The target is a DUF4258 domain-containing protein from Entotheonella, and the sequence used here may be just one domain of it.

Target sequence: MQWPDWWEWELEISPHVEKRMGDRDFTEIDLRTMLENADAYRTDVVEGRWLIETQHRRNRWHVIVEPDPVESLLVVITAYPVDR

The binding site spans a short helix, several strands and their neighboring loops. The starting design is a helical minibinder of 87 residues.

Starting sequence: EEEEEDEEELEELLELLEDFYKDFGGNEEVKEIVKALSKSEKKLLKKFLEGLLNDDDEYFRRIPSSEFLFLRRIFRRIRRALRRSQR

In silico complex, binder last:
Amino acid sequence: MQWPDWWEWELEISPHVEKRMGDRDFTEIDLRTMLENADAYRTDVVEGRWLIETQHRRNRWHVIVEPDPVESLLVVITAYPVDR
Amino acid sequence: EEEEEDEEELEELLELLEDFYKDFGGNEEVKEIVKALSKSEKKLLKKFLEGLLNDDDEYFRRIPSSEFLFLRRIFRRIRRALRRSQR
Repeated sequence: MQWPDWWEWELEISPHVEKRMGDRDFTEIDLRTMLENADAYRTDVVEGRWLIETQHRRNRWHVIVEPDPVESLLVVITAYPVDR
Repeated sequence: EEEEEDEEELEELLELLEDFYKDFGGNEEVKEIVKALSKSEKKLLKKFLEGLLNDDDEYFRRIPSSEFLFLRRIFRRIRRALRRSQR
């Protein structure tokens, strides 16, 4: 898979994802692993955001990210399992 | 009267923050940060906090980038203030 330039940028974890990590849904290491093992990525509904299709613990997951080139950060907007 | 609604909205925001940050403890620096927000900025923060408490993934996915940039900046300031009060 061909990776975009922002792929290796440092992550900024949104308060939403941070809360979910605290509830033991997953760790920051799991999140990085999900990004590294992504099956596909495409533009999301908001311009400048990307939907990453991946897997975690036998489930399909979507990870929504927004690169911030001013700070060279990859913002993780949300991450959730999908039913299919 | 709008002034009474603004004060009620401020109180509601602080209650939502306490629900999200259990160790908020009436942090005065955080209160000043929230109090200084415009009416429209307070409404944005309220919607965001409600989204956090409801685990509303679709809301976060659809927040306009400019609104989310503002929220990122505000939460950085709030988290910094909370860390200072814990030390």

On the target, the helix presents P15, H16, K19 and R20, the strands offer I64, V75, I77 and Y80, and acids such as E12, D44, E66 and D68 lie nearby. All structures and binding effects here are computed estimates that only experiments could confirm. Each round mutates the binder's parent sequence, meaning the best design so far.

In round 1, F20Y/F60I changes a helix 1 ring lying against target P15 and K19 and a helix 4 ring touching H16. Does this weaken or strengthen the binder's grip?

Neither: the predicted grip is essentially unchanged, and the parent stays. Y20 keeps the old contacts and hydrogen-bonds to the target's P15 backbone, while I60 still reaches H16. The extra bond brings no evident gain in this pairing.

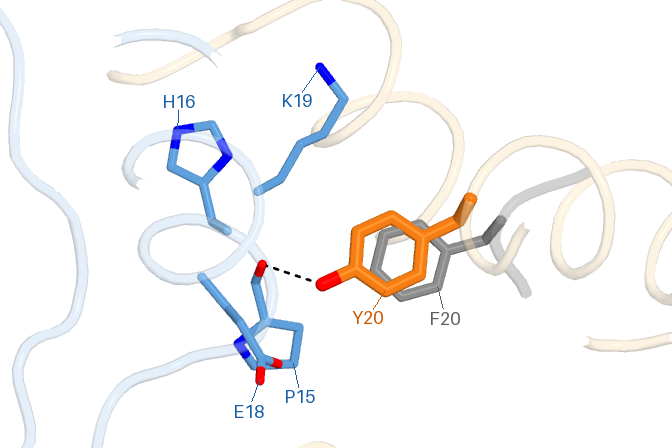
F20Y near target P15 and K19, with the old side chain gray, the new one orange and target residues blue. Throughout, dashed lines are the polar contacts of just the one model drawn; the text follows the consensus of the predictions, so the two can differ.

Round 2 tries F20Y/K42L/L52V. F20 touches target P15 and K19; in helix 3, K42 has no steady contact and L52 meets P15 and H16. Is that positive, negative or null for affinity?

Null, most likely, so the parent is kept. Y20 forms its backbone bond again, L42 stays clear, and V52 trades target P15 for K19, perhaps an even exchange.

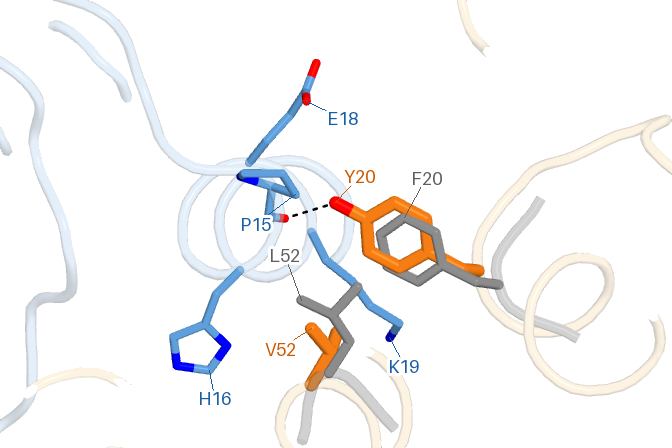
F20Y and L52V beside target P15, H16 and K19.

Round 3 brings S65E/R72I to helix 5, where S65 hydrogen-bonds to target E66, and R72 forms salt bridges with E12 and D68 while lying against V75. Would this disrupt binding?

Yes, predicted binding suffers. E65 puts a negative charge beside target E66, and I72 touches S14 and V75 but cannot pair with acids. Either change could be costly on this acidic patch.

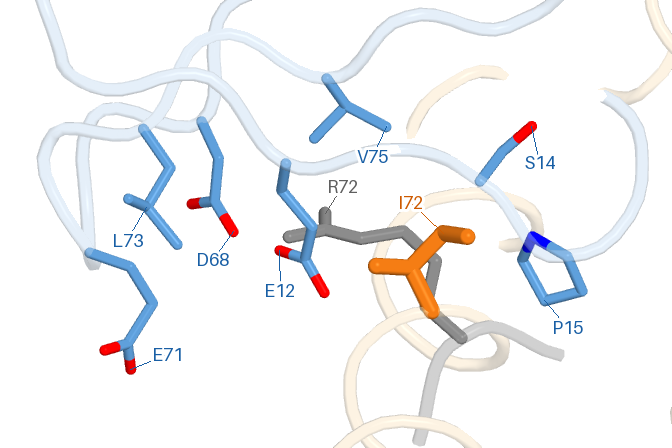
R72I among target E12, S14, D68 and V75.

Round 4 combines D57M/I63M/F68V/R72Y. Binder D57 bonds to target H16, T78 and R20 and touches Y80; I63 makes a backbone hydrogen bond with R49; F68 covers V75 and I77; and R72 bridges E12 and D68. Would this hurt how the binder sticks?

Yes, it is predicted to hurt. M63 keeps the backbone bond, but M57 merely leans on target H16 and R20, V68 hardly reaches the surface, and Y72 lies along E12, I13 and P15. Lost charge pairing and lost nonpolar cover may both contribute.

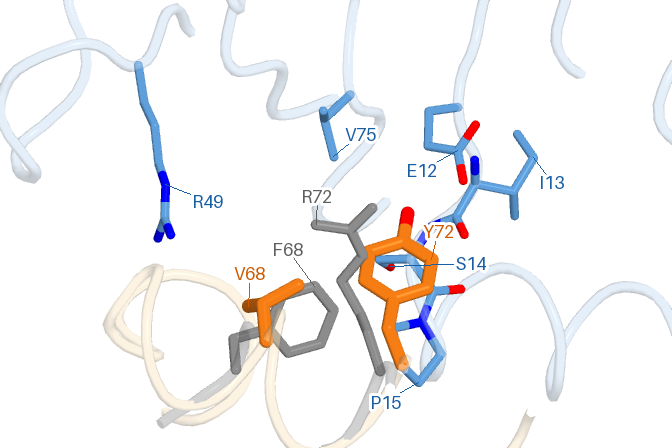
R72Y and F68V near target E12, P15 and V75, with the old binder laid onto the new pose.

Round 5 tests L52F/F60W/R61Y. L52 and F60 both touch target H16. R61, in helix 4, forms a salt bridge with D44, hydrogen-bonds to Y80, rests on I64 and has a backbone bond with R49. Is this variant going to bind worse?

Yes, far worse in the model. F52 and W60 find additional contacts, but Y61 loses the salt bridge and the bond to target Y80, and binder D57 lets go of T78 and Y80. The larger rings seem a poor substitute for this polar network.

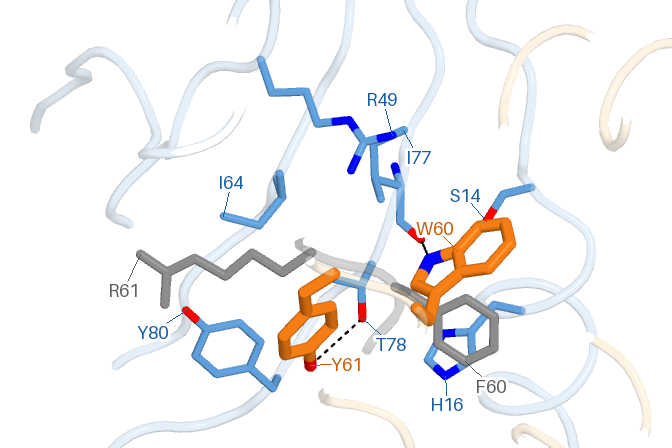
R61Y and F60W near target H16, I77, T78 and Y80.

Round 6 makes F24Y/L52V/F60I. Loop residue F24 has no steady contact, L52 meets target P15 and H16, and F60 meets H16. Tighter or looser binding?

Tighter, by prediction, and this becomes the parent. V52 touches target H16 and K19, I60 keeps H16, and Y24 stays off the target. Smaller branched side chains may suit the space around H16, but each has already appeared without a gain, so no single mutation earns the credit.

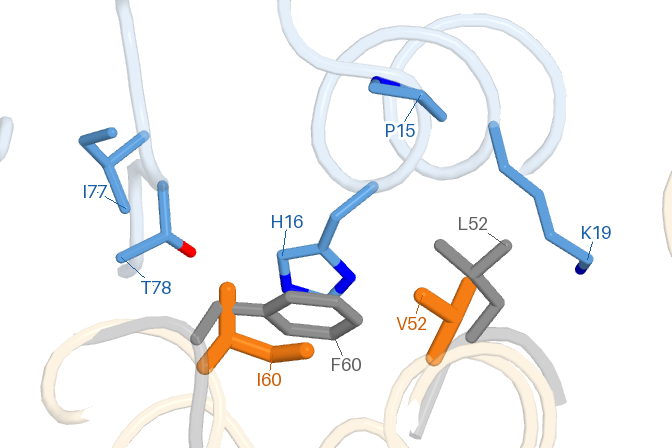
F60I and L52V around target H16 and K19.

In round 7, E4L/E18D/F20Y/D55G changes two helix 1 glutamates without steady contacts, the ring against target P15 and K19, and a loop aspartate now paired with target R20 and R24. Does the grip weaken or strengthen?

It is predicted to strengthen, and all four mutations carry forward. Y20 bonds to the target's P15 backbone, L4 and D18 stay clear, and G55 only grazes H16. Glycine may ease the loop's turn, though the contacts do not explain a gain that comes despite lost salt bridges.

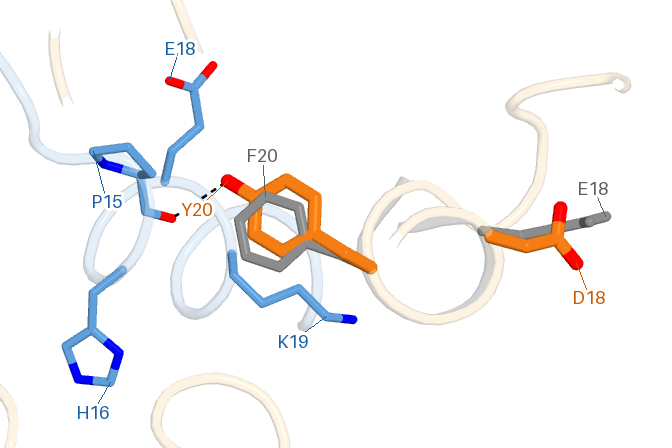
F20Y and E18D, with target P15, H16, E18 and K19.

Round 8 introduces D19V/F48K/R61I/R62K. Binder D19 and R62 only skim the target, F48 sits against P15, and R61 links D44, R49, I64 and Y80. Positive, negative or null for affinity?

Strongly negative, most likely. The model cannot place the binder reliably, so new contacts are unknown. Putting a charge at nonpolar position 48 and removing one from position 61 are both plausible causes.

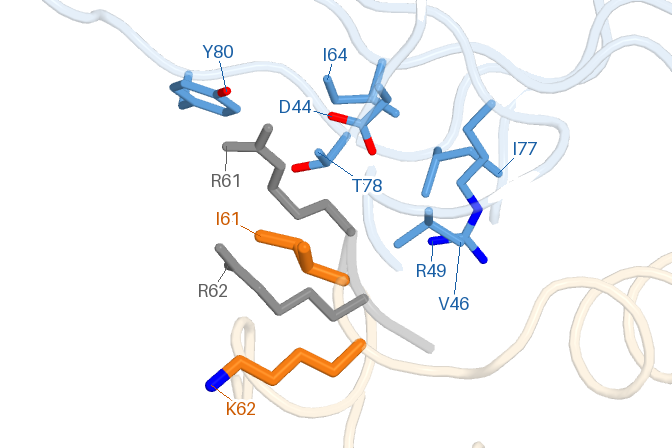
R61I and R62K, with target D44, R49, I64 and Y80.

Round 9 applies Y20F/I60Q/R61W/R76Y. Y20 bonds to target P15, I60 touches H16, R61 bonds to D44 and Y80, and R76 in helix 5 pairs with E12 and E71. Would binding be disrupted?

Yes, severely, the model predicts. F20 and Q60 still touch the target, and W61 spreads over D44, V45, I64 and T78, but Y76 finds no steady partner. Added surface contact apparently cannot replace the salt bridges of both arginines.

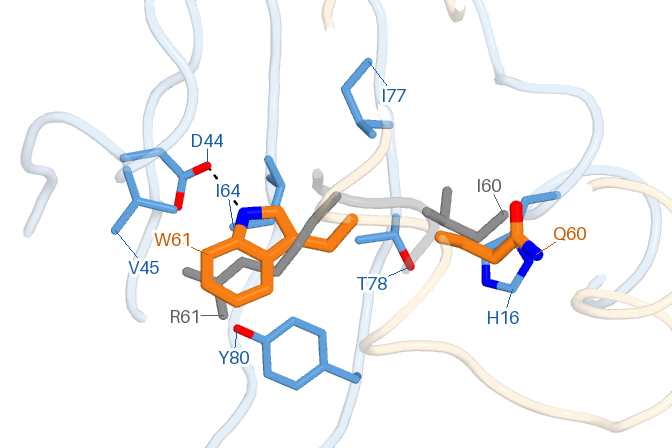
R61W and I60Q near target H16, D44, I64 and T78.

Round 10 pairs F48S/R61V, replacing the helix 3 ring against target P15 and the arginine spanning D44 and Y80. Would this hurt how the binder sticks?

Yes, it is expected to hurt badly, and no trustworthy bound arrangement emerges. Both replacements are probably too short to reach the old partners, and their effects cannot be separated.

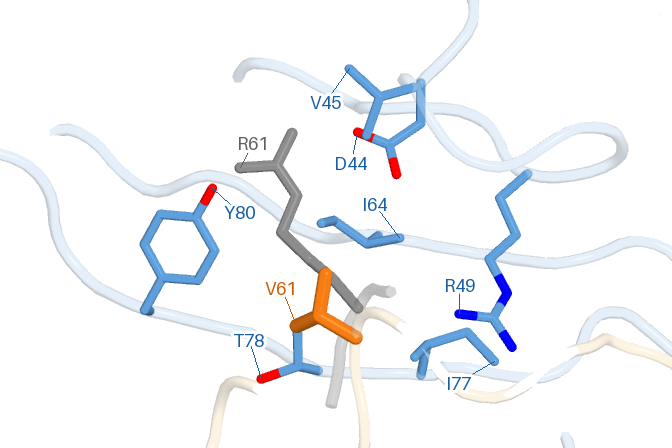
R61V with target D44, I64 and Y80.

Round 11 tries R61H/F68M. R61 holds target D44 and Y80, while F68 in helix 5 now lies against S14 and I77. Is this variant going to bind worse?

Yes, much worse by prediction. H61 hydrogen-bonds to target D44, but the salt bridge and the bond to Y80 are gone, and M68 retains only I77. Histidine, shorter and mostly neutral, seems an incomplete stand-in for arginine.

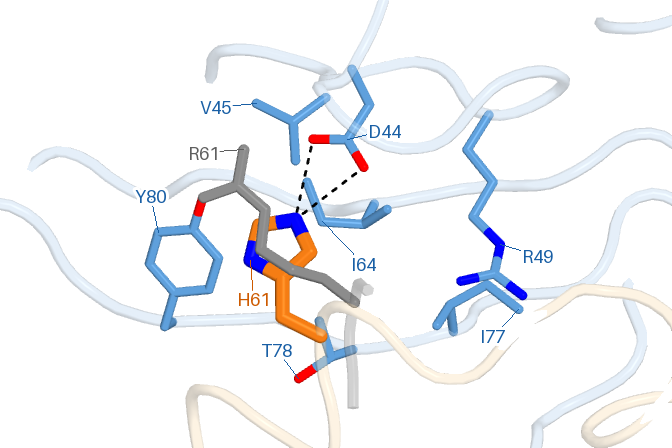
R61H beside target D44, I64 and Y80.

Round 12 makes K22P/S65E/R72N. Loop residue K22 has no steady contact, S65 bonds to target E66, and R72 bridges E12 and D68. Tighter or looser?

Far looser, the model suggests, with no dependable placement of the binder. As in round 3, an acid is added and a positive charge removed by an acidic patch. Proline may also strain the loop.

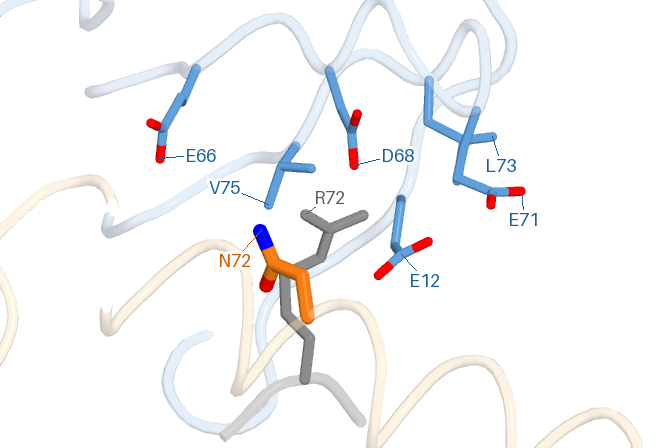
R72N with target E12, E66 and D68.

In round 13, G55I/R72F replaces the glycine grazing target H16 and the arginine paired with E12 and D68. Does the grip weaken or strengthen?

It weakens greatly in the prediction. I55 reaches target R20 and F72 rests against E12, but the salt bridges at position 72 vanish, as does that between binder R76 and E12. These acids likely need a positive partner, though stiffening the loop could also matter.

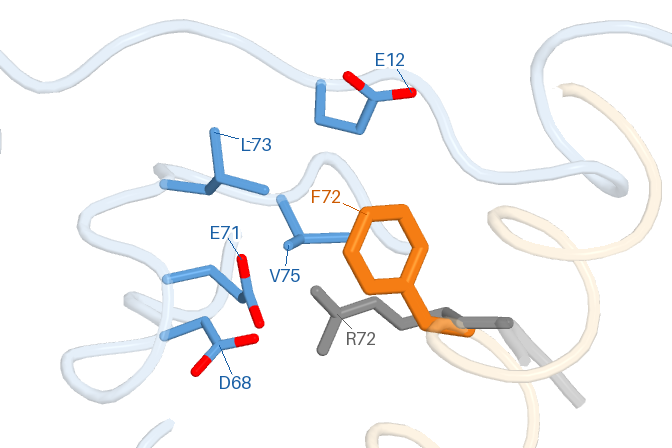
R72F near target E12, D68 and V75.

Round 14 tests Y20F/R61K, altering the tyrosine bonded to target P15 and the arginine bonded to D44 and Y80. Positive, negative or null for affinity?

Negative, most likely. F20 loses the hydrogen bond, K61 only touches target Y80, and binder D57 loses its bonds to H16, R20 and T78. Charge alone seems insufficient at position 61; arginine's branched tip can bond in several directions at once.

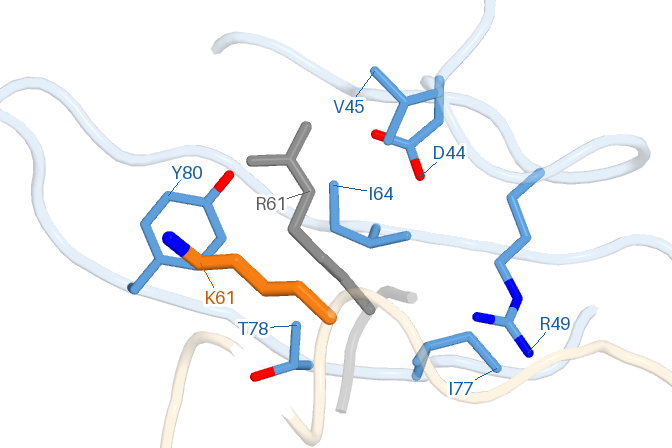
R61K near target D44 and Y80.

Round 15 tries Y20W/R61F at the same sites, where Y20 lies against target P15 and K19 and R61 joins D44 to Y80. Would this disrupt binding?

Yes, predicted binding falls sharply. W20 stays against target P15 and K19, but F61 keeps only the backbone bond with R49, and binder D57 releases T78 and Y80. A ring without charge or hydrogen-bond donors probably cannot support this network.

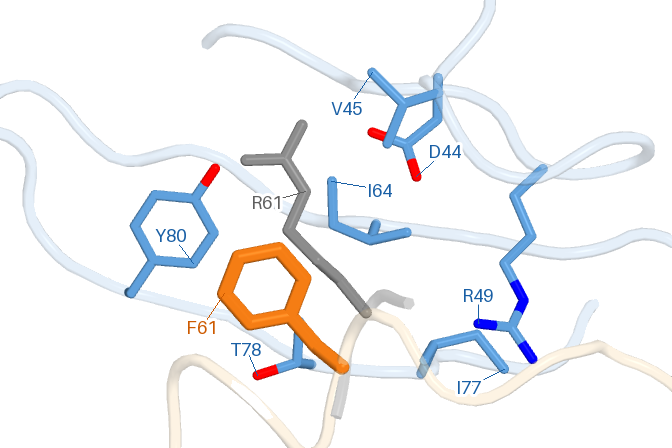
R61F with target D44, R49 and Y80.

Round 16 brings Y21D/G26K to the loop after helix 1, where neither residue steadily touches the target. Would this hurt how the binder sticks?

No, it should help, according to the model, and this becomes the parent. D21 and K26 also stay off the target, so the contacts offer no explanation. An effect on the binder's own loop shape is possible.

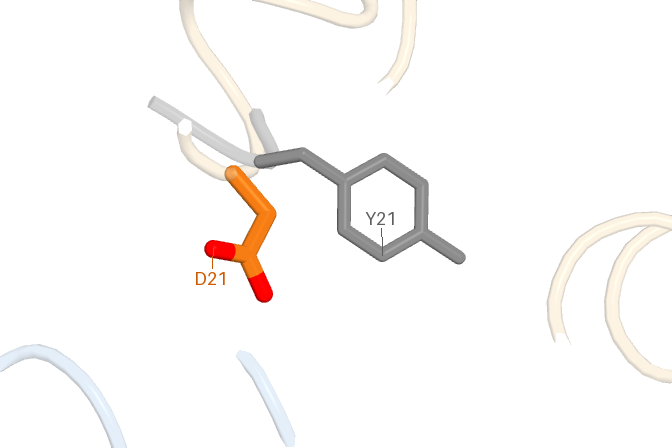
Y21D, with no target residue close enough to be drawn.

Round 17 makes K43R/I74V, in helices 3 and 5, at positions without steady target contact. Is this variant going to bind worse?

Yes, it is predicted to be worse. Neither new residue engages the target, yet binder Y20 loses P15 and K19, and binder E5 approaches the like-charged target E18. A change in internal packing may have shifted helix 1.

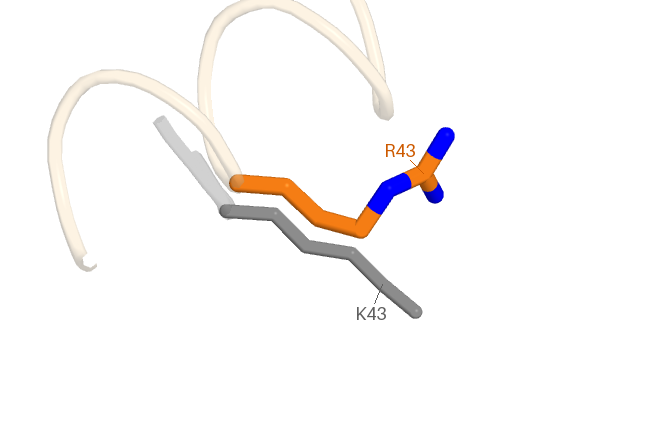
K43R, with no target residue near enough to be shown.

Round 18 applies L53E/F75L. L53 in helix 3 only brushes target K19, and F75 in helix 5 sits against P15. Tighter or looser?

Much looser, by prediction. L75 still touches target P15 and E53 has no steady partner, while binder Y20 loses its bond to P15 and D57 switches from target R20 to R24. A charge at 53 or a smaller residue at 75 may unsettle the binder's packing.

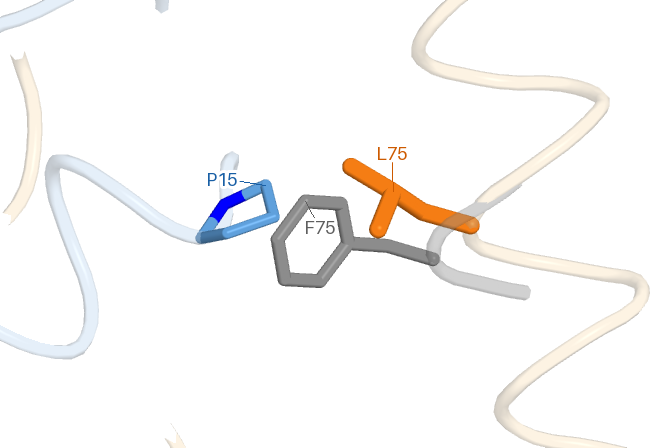
F75L beside target P15.

In round 19, E3D/E9I/L10E changes three helix 1 residues that lack steady target contact. Does the grip weaken or strengthen?

Neither: predicted binding is about the same, and the parent stays. The new residues also remain off the interface, which probably explains the tolerance.

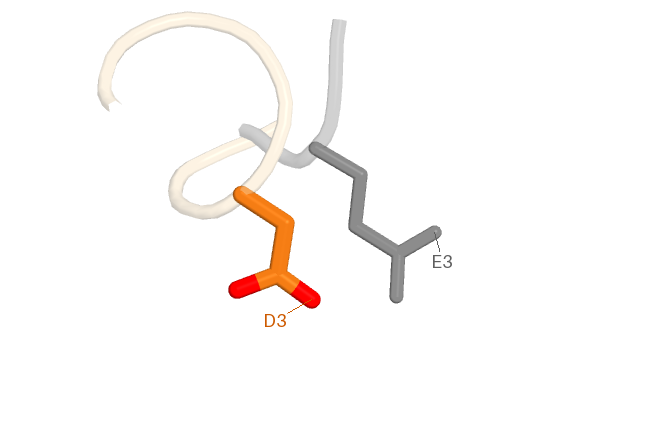
E3D, with no target residue within drawing range.

The best design overall comes from round 16 and carries E4L/E18D/F20Y/Y21D/F24Y/G26K/L52V/D55G/F60I. It is predicted to bind far better than the start, with a confidently modelled interface.

Final sequence: EEELEDEEELEELLELLDDYDKDYGKNEEVKEIVKALSKSEKKLLKKFLEGVLNGDDEYIRRIPSSEFLFLRRIFRRIRRALRRSQR

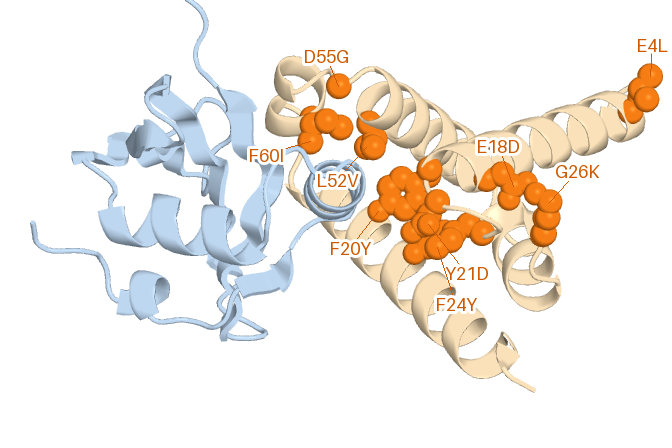
The final complex, with the target pale blue, the binder pale orange and side chains that differ from the start as orange spheres.

What does this target want from a binder? With the caveat that mutations always came in groups, the predictions favor arginine at binder position 61, reaching target D44 and Y80, and at 72 and 76, facing E12, D68 and E71. They also favor keeping binder D57 for target H16, R20 and T78, a small hydrogen-bonding S65 beside target E66, and the backbone bond from binder 63 to target R49.

For nonpolar contact, the favored binder has F48 and F75 against target P15, F68 over I77, tyrosine at 20 by P15 and K19, and compact V52 and I60 around H16. The predictions argue against replacing R61 or R72, even with lysine at 61, placing an acid at 65, or giving up the phenylalanines at 48, 68 and 75. Positions away from the interface also deserve care, since changes there can move predicted binding either way.